The target is a peptidoglycan-binding protein from Cyanophyceae.

Target sequence: MVYSLSQFKAVLNGLGYNLGPDGHGGNYGNLLDSYTQAAIYEFQTEHRLPSTGVLDSATIEKARQLVRNLQHSLNLAVNAQLPVNEFYGVNTVKAVMQFQKTYDLPITGIAGYAVRKCLDNIVKQQLRQQLNSQRVSV

Starting antibody Fv, each chain numbered sequentially: VH: QVQLVQSGAEVKKPGASVKVSCKASGYGVRRYMLHWVRQAPGQGLEWMGETYFGFDFSTYNEKFKGKATMTRDTSTSTAYMELSSLRSEDTAVYYCTILSSDLHALDYWGQGTLVTVSS VL: DIVMTQTPLSLSVTPGQPASISCRSSQSLVIKGGGVSLEWYLQKPGQSPKLLIYKVSNRASGVPDRFSGSGSGTGFTLKISRVEAEDVGVYYCFQNLEYPYTFGGGTKLEIK

Here is the predicted structure of the unmutated complex.
Amino acid sequence: MVYSLSQFKAVLNGLGYNLGPDGHGGNYGNLLDSYTQAAIYEFQTEHRLPSTGVLDSATIEKARQLVRNLQHSLNLAVNAQLPVNEFYGVNTVKAVMQFQKTYDLPITGIAGYAVRKCLDNIVKQQLRQQLNSQRVSV
Amino acid sequence: QVQLVQSGAEVKKPGASVKVSCKASGYGVRRYMLHWVRQAPGQGLEWMGETYFGFDFSTYNEKFKGKATMTRDTSTSTAYMELSSLRSEDTAVYYCTILSSDLHALDYWGQGTLVTVSS
Amino acid sequence: DIVMTQTPLSLSVTPGQPASISCRSSQSLVIKGGGVSLEWYLQKPGQSPKLLIYKVSNRASGVPDRFSGSGSGTGFTLKISRVEAEDVGVYYCFQNLEYPYTFGGGTKLEIK
Repeated sequence: MVYSLSQFKAVLNGLGYNLGPDGHGGNYGNLLDSYTQAAIYEFQTEHRLPSTGVLDSATIEKARQLVRNLQHSLNLAVNAQLPVNEFYGVNTVKAVMQFQKTYDLPITGIAGYAVRKCLDNIVKQQLRQQLNSQRVSV
Repeated sequence: QVQLVQSGAEVKKPGASVKVSCKASGYGVRRYMLHWVRQAPGQGLEWMGETYFGFDFSTYNEKFKGKATMTRDTSTSTAYMELSSLRSEDTAVYYCTILSSDLHALDYWGQGTLVTVSS
Repeated sequence: DIVMTQTPLSLSVTPGQPASISCRSSQSLVIKGGGVSLEWYLQKPGQSPKLLIYKVSNRASGVPDRFSGSGSGTGFTLKISRVEAEDVGVYYCFQNLEYPYTFGGGTKLEIK
């Protein structure tokens, strides 16, 4: 599966990357402007990819992995029942907001690094609680 | 700061439609969750639904599905609520309000739009 | 739907005296993370509603410290330690935990 530029911009916005001064309405058209190139460059740098500011297959695959992991983690943490489809669409936004509300985080629908790290820790803690409960409930 | 300026009062006949606008100003509008709340004359507040500016979707109170249609235009930072097939019981003040992401609360309110439905 | 029941429906208070408004929800408003989803709004005559208290007990910006909120689970209270003339209006509790979000029926505060 390959993102359109518009779909990839939605993923960048959802993962917390800035797509422009206004960011309003999700600068999600198929235009590769300088703000989108800067966001791609930042994404590539943070994930140790060739930092070109140009969308390539390695960048797409990394973005898909991040969204897949997010959707799986949301399903575990708040029973979001998301299709793990690797698109940062309305259902993923709603699930992120549900997670943020549930754990008293700013409700933004944006799963930036700090939010994803928090979510990962919550999932790990739920697994530890389940294991401890199984050990005690004999 | 967020400011919400609503469209002016409307007088409509039964069966007509009305479209109320709510223009939001402030930094970070793409992250706003904008809500619609109504207040019939002499009555309390009633939540109608919400629209997300950053992602084009709305969630409705079931009571208002089919009556209300909530949309937004991000280029103008304006939310809209259209009420169809107006009846006299739709006479109310309609407020838009923004959920503060940090407070988890409706911190910013428009001035309200009176819609009067009379024959 | 979560039903929010306010009592009393109205109260008349001598300036300087305390006032207390109760709100009861039909189910717990506790969020899984430990927070509680309960807010208080004041609508002064002829005005839009204004946030007073969020997350049960936190005062919104600019709200005088004579206003306080308390409660847990399903029972909540808004207190005004010394009522002033500017406090006149209708007070609403509100939950945004579960769709549809719901307001209480309102409590009208008047000055004697």

All structures and binding effects here are predicted, not measured.

## Variant 1

Problem: In the starting template, heavy R30 contacts target N13 and H24; heavy F55, target Y88, V93 and I110; and heavy S101, target P106 and I107. Is binding worse after heavy R30L, F55Q and S101N?

Solution: No, it is predicted to be about the same, so the template stays. Heavy L30 meets target G25, while heavy Q55 and N101 add hydrogen bonds to the target backbone, perhaps offsetting lost contacts.

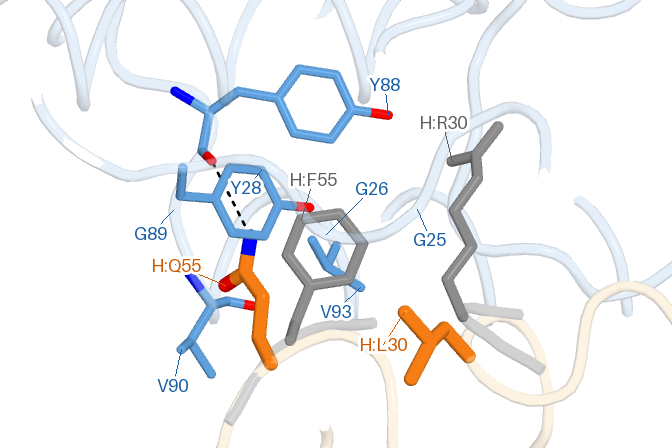
Heavy F55Q and R30L (old side chains gray, new orange) beside target G25, Y88 and V90 (blue). The close-ups each come from a single predicted structure, whose polar contacts are dashed; a bond that most other predictions lack is treated as absent in the text.

## Variant 2

Problem: Heavy Y52 rests on target M97, and light L97 grazes target K101. Are heavy Y52E and light L97T likely to hurt the interaction?

Solution: No, predicted binding holds roughly level, and the template stays. Heavy E52 still reaches target M97, suggesting that the ring is dispensable. Light T97 makes no lasting contact.

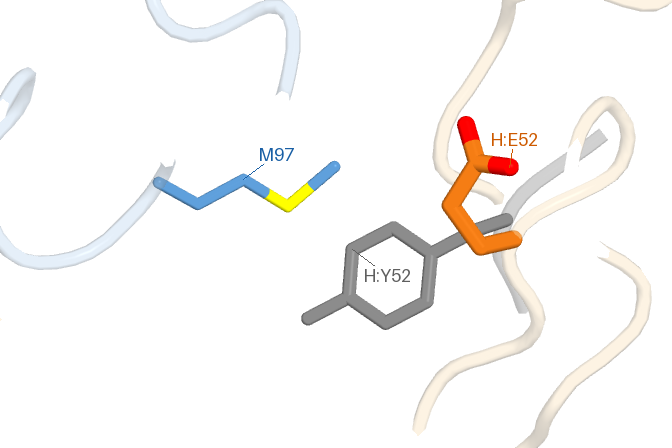
Heavy Y52E beside target M97.

## Variant 3

Problem: Heavy F55 touches target Y88, V93 and I110; heavy F57, target V90, V93 and K94; and light I31, target T102. Is combining heavy F55M and F57L with light I31R an upgrade or a downgrade?

Solution: A predicted upgrade, and the new template. Heavy M55 lies against target V90 and V93, and heavy L57 keeps only target K94. Light R31 adds packing and a backbone hydrogen bond at target K101, a plausible benefit, though no substitution is isolated.

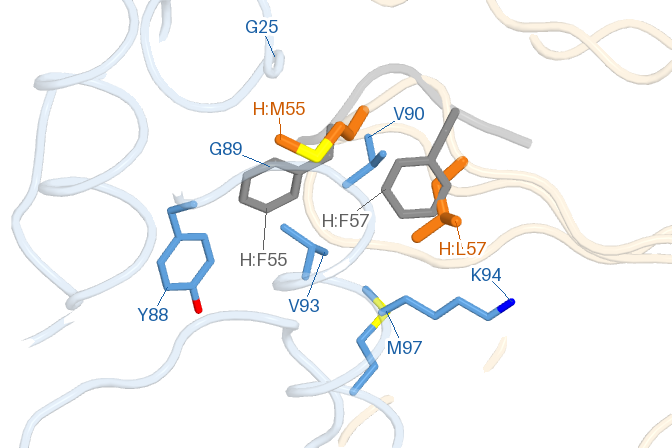
Heavy F55M and F57L near target V90, V93 and K94.

## Variant 4

Problem: Heavy M55 touches target V90 and V93, and heavy S101 pairs backbones with target I107. Would heavy M55Y and S101N make binding weaker or stronger?

Solution: Weaker, by prediction, so both are dropped. The old contacts persist, and heavy Y55 and N101 add hydrogen bonds to target H24 and I107, respectively. These contacts do not explain the loss.

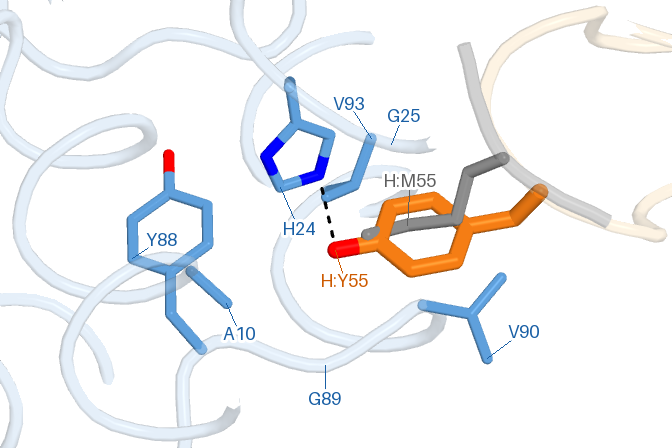
Heavy M55Y near target H24, V90 and V93.

## Variant 5

Problem: Heavy G54 shares a backbone hydrogen bond with target G26. Heavy H104 sits against target K101, D104 and I107 and hydrogen-bonds to the target L105 backbone. Is binding worse after heavy G54S and H104Y?

Solution: Yes, predicted binding is far worse, and the template stays. No reliable bound structure emerges. Tyrosine may not fit the histidine's site, or the loop may need glycine's flexibility.

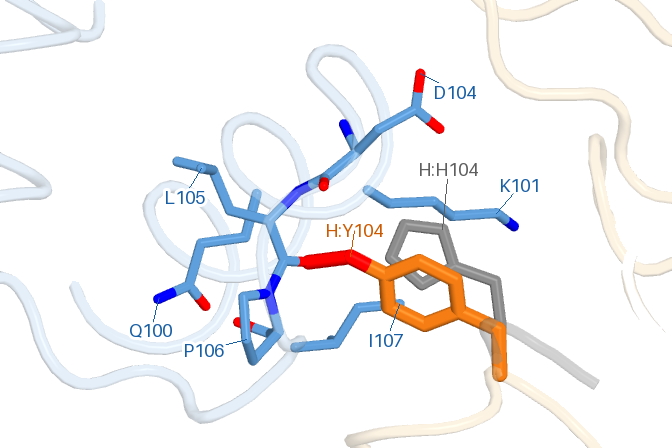
Heavy H104Y near target K101, D104, L105 and I107.

## Variant 6

Problem: Heavy G54 hydrogen-bonds to target G26, heavy D56 grazes target V90, and light Y101 hydrogen-bonds to target K101. Are heavy G54Y and D56Q with light Y101E likely to hurt?

Solution: Yes, modelled binding suffers, so none is kept. Heavy Y54 touches target G25, heavy Q56 has no stable partner, and light E101 only skims target K101 despite their opposite charges. The lost hydrogen bonds may outweigh a new salt bridge between heavy R30 and target D22.

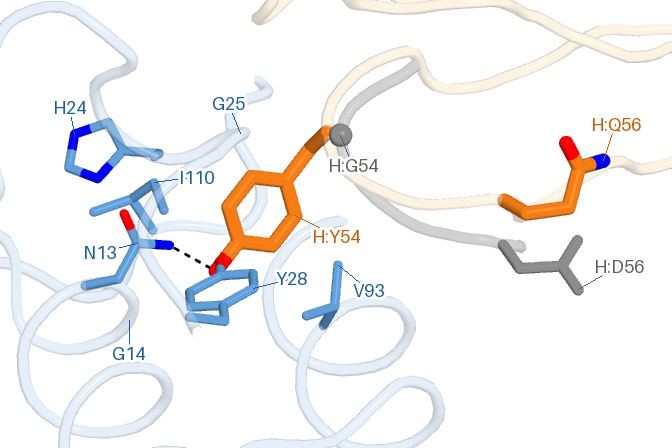
Heavy G54Y and D56Q near target H24, G25 and V93.

## Variant 7

Problem: Heavy M55 touches target V90 and V93; heavy H104, target K101, D104, L105 and I107; and light Y101, target K101. Is combining heavy M55L and H104K with light Y101F an upgrade or a downgrade?

Solution: A large predicted downgrade, so the template stays. The complex is too uncertain to assign contacts. Removing the histidine ring and tyrosine hydroxyl may cost the hydrogen bonds they supply.

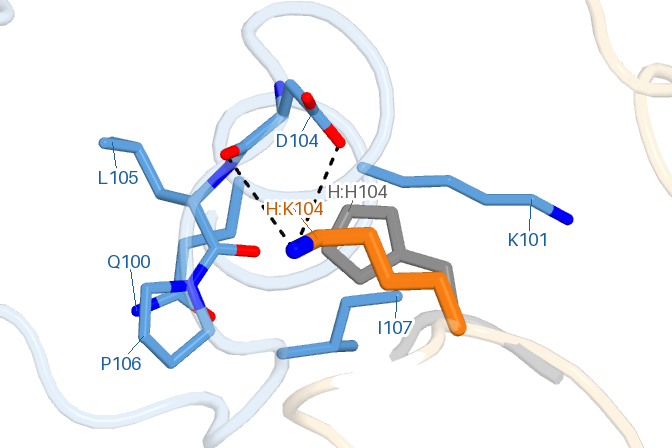
Heavy H104K near target K101, D104 and L105.

## Variant 8

Problem: Light S37 has no consistent contact with the target. Would light S37L bind more weakly than the template, or more strongly?

Solution: More strongly, by prediction, and it becomes the template. Light L37 presses against target K101, probably using the nonpolar stretch of lysine that serine is too short to reach. Light R31 shifts its packing from target K101 to D104, and heavy R30 gains target G26.

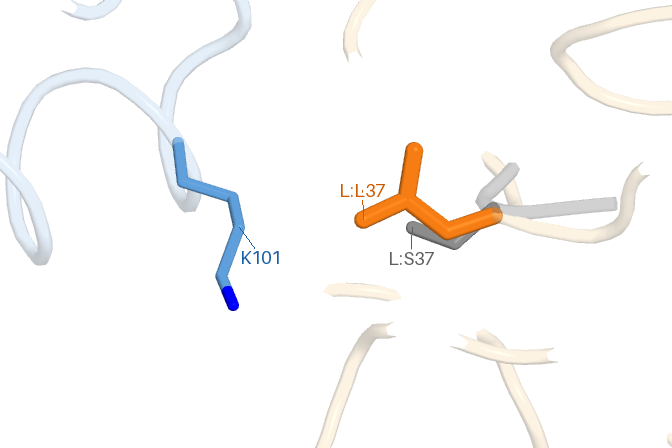
Light S37L beside target K101.

## Variant 9

Problem: Heavy R30 forms a salt bridge with target D22 and touches target G25 and G26. Light R31 forms one with target D104, touches target T102 and hydrogen-bonds to the target K101 backbone. Is binding worse after heavy R30L and light R31I?

Solution: Yes, it is predicted to be worse, so both arginines stay. Heavy L30 merely brushes the target, while light I31 keeps only the packing. Losing the charge pairs is a likely cause.

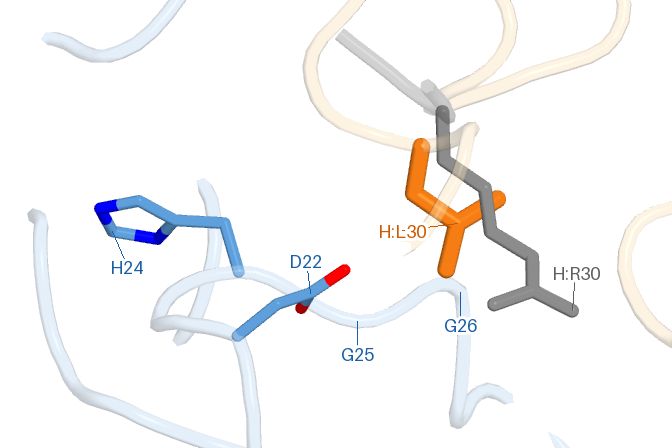
Heavy R30L near target D22, H24, G25 and G26.

## Variant 10

Problem: Heavy T59 grazes target K94, and light R31 engages target K101, T102 and D104. Are heavy T59E and light R31I likely to hurt?

Solution: Yes, computed binding weakens, and neither is kept. Heavy E59 still hardly reaches target K94, and light I31 again lacks the salt bridge and hydrogen bond. The repeated loss suggests that this arginine matters, though it is never changed alone.

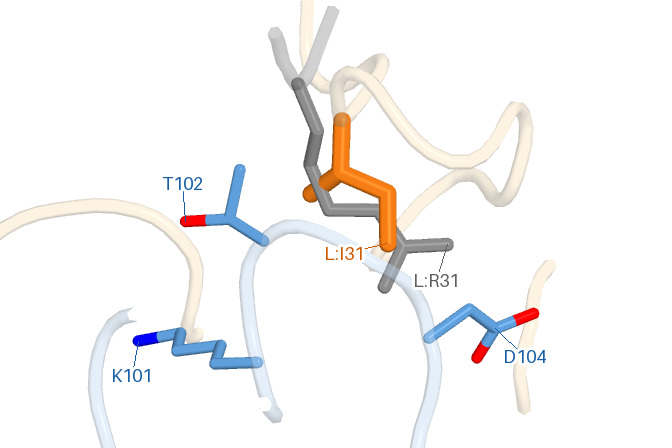
Light R31I near target K101, T102 and D104.

## Variant 11

Problem: Heavy R30 engages target D22, G25 and G26, and heavy S101 pairs backbones with target I107. Is heavy R30L with S101D an upgrade or a downgrade?

Solution: A predicted downgrade, so the template stays. Heavy D101 keeps the backbone bond and adds target P106, while heavy L30 loses the salt bridge. That bridge is absent from the starting design, which may explain why variant 1 tolerates leucine.

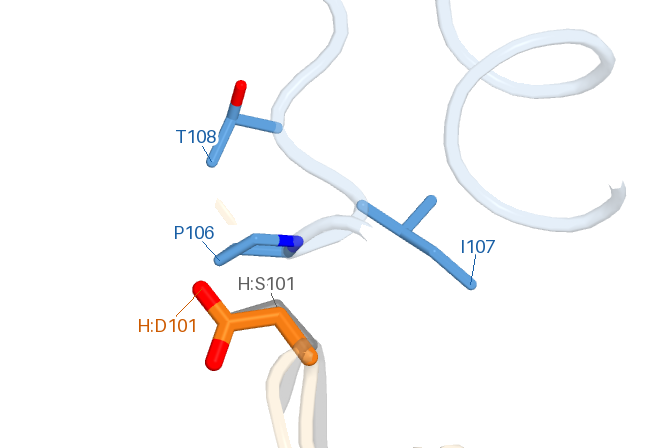
Heavy S101D near target P106, I107 and T108.

## Variant 12

Problem: Heavy H104 contacts target K101, D104, L105 and I107, and light L37 also touches target K101. Would heavy H104F and light L37D make binding weaker or stronger?

Solution: Much weaker, by prediction, and both are dropped. No dependable binding arrangement appears. Phenylalanine cannot make histidine's hydrogen bond, and aspartate lacks leucine's nonpolar surface, so either could be responsible.

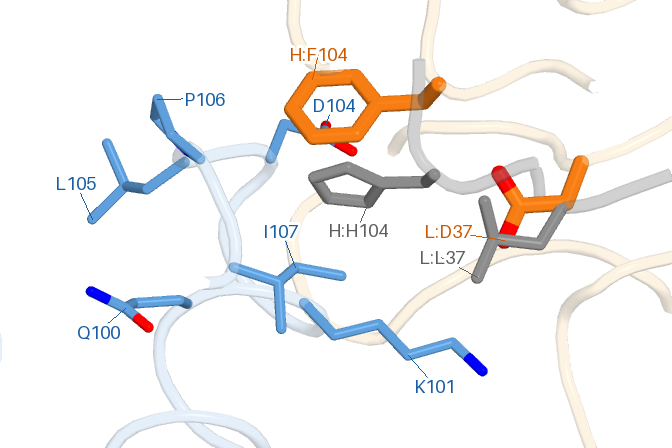
Heavy H104F and light L37D near target K101, D104 and L105.

## Variant 13

Problem: Heavy L57 touches target V90 and K94, and light R31 engages target K101, T102 and D104. Is binding worse after heavy L57V and light R31Y?

Solution: Yes, far worse in the prediction, so the template stays. The new contacts cannot be placed reliably. Valine may be too short, and tyrosine cannot replace arginine's charge.

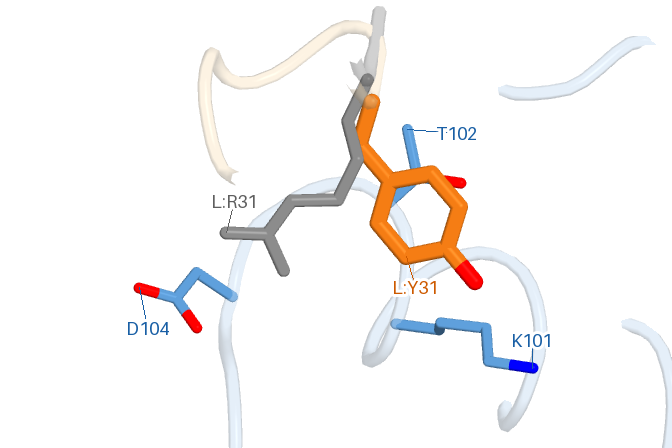
Light R31Y near target K101, T102 and D104.

## Variant 14

Problem: Heavy Y52 rests on target M97, and heavy L57 on target V90 and K94. Are heavy Y52F and L57F likely to hurt?

Solution: No, they are predicted to help, and both enter the template. Heavy F52 keeps target M97, heavy F57 regains target V93, and the light L97 backbone hydrogen-bonds to target K101. Fuller coverage of the helix's nonpolar face may explain the gain, though the substitutions' effects cannot be separated.

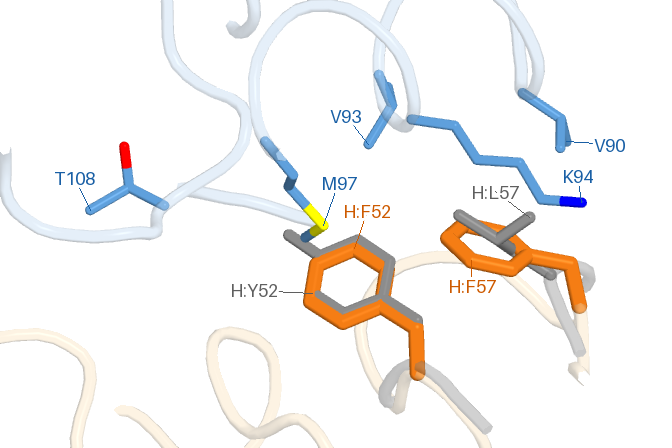
Heavy L57F and Y52F near target V90, V93, K94 and M97.

## Variant 15

Problem: Heavy R30 touches target D22, G25 and G26, and heavy H104 contacts target K101, D104, L105 and I107. Is heavy R30Y with H104V an upgrade or a downgrade?

Solution: A predicted downgrade, so the template stays. Heavy Y30 meets target H24 and G25, while heavy V104 retains only target I107. Valine's short reach and inability to replace the hydrogen bond probably contribute.

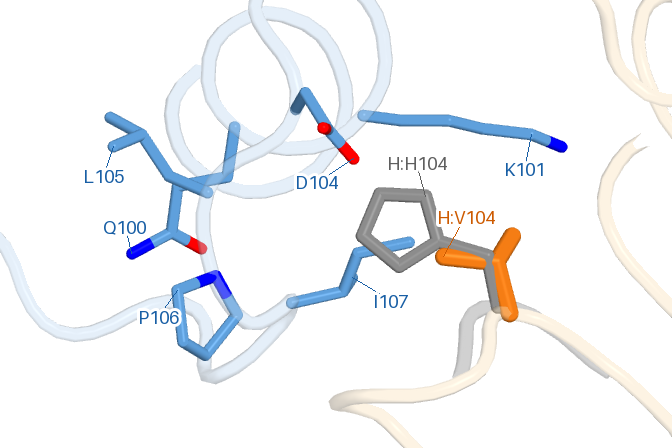
Heavy H104V near target K101, D104, L105 and I107.

## What the predictions favor

Variant 14 is the best overall and is predicted to bind far better than the start. It carries heavy Y52F and F55M and light I31R and S37L, with heavy F57 restored.

Final sequence: VH: QVQLVQSGAEVKKPGASVKVSCKASGYGVRRYMLHWVRQAPGQGLEWMGETFFGMDFSTYNEKFKGKATMTRDTSTSTAYMELSSLRSEDTAVYYCTILSSDLHALDYWGQGTLVTVSS VL: DIVMTQTPLSLSVTPGQPASISCRSSQSLVRKGGGVLLEWYLQKPGQSPKLLIYKVSNRASGVPDRFSGSGSGTGFTLKISRVEAEDVGVYYCFQNLEYPYTFGGGTKLEIK

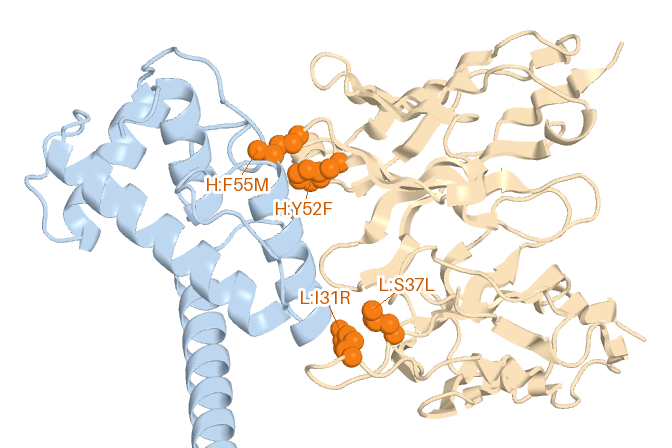
The final complex, with the target pale blue, the binder pale orange and side chains that differ from the start as orange spheres.

The predictions favor surrounding target K101 with nonpolar packing from light L37, the only gain tested alone, and hydrogen bonds from light Y101 and the light N96 and L97 backbones. Target D104 suits positive partners, here light R31 and K55. Heavy H104 combines packing with a hydrogen bond to target L105, while heavy S101 pairs backbones with target I107.

The helical face at target V90, V93 and M97 suits hydrophobic heavy M33, F52, M55 and F57, and the loop around target D22 suits heavy R30.

The predictions argue against replacing heavy H104, heavy G54, light R31 or light Y101. Every variant that does so has weaker modelled binding, although each also carries other substitutions.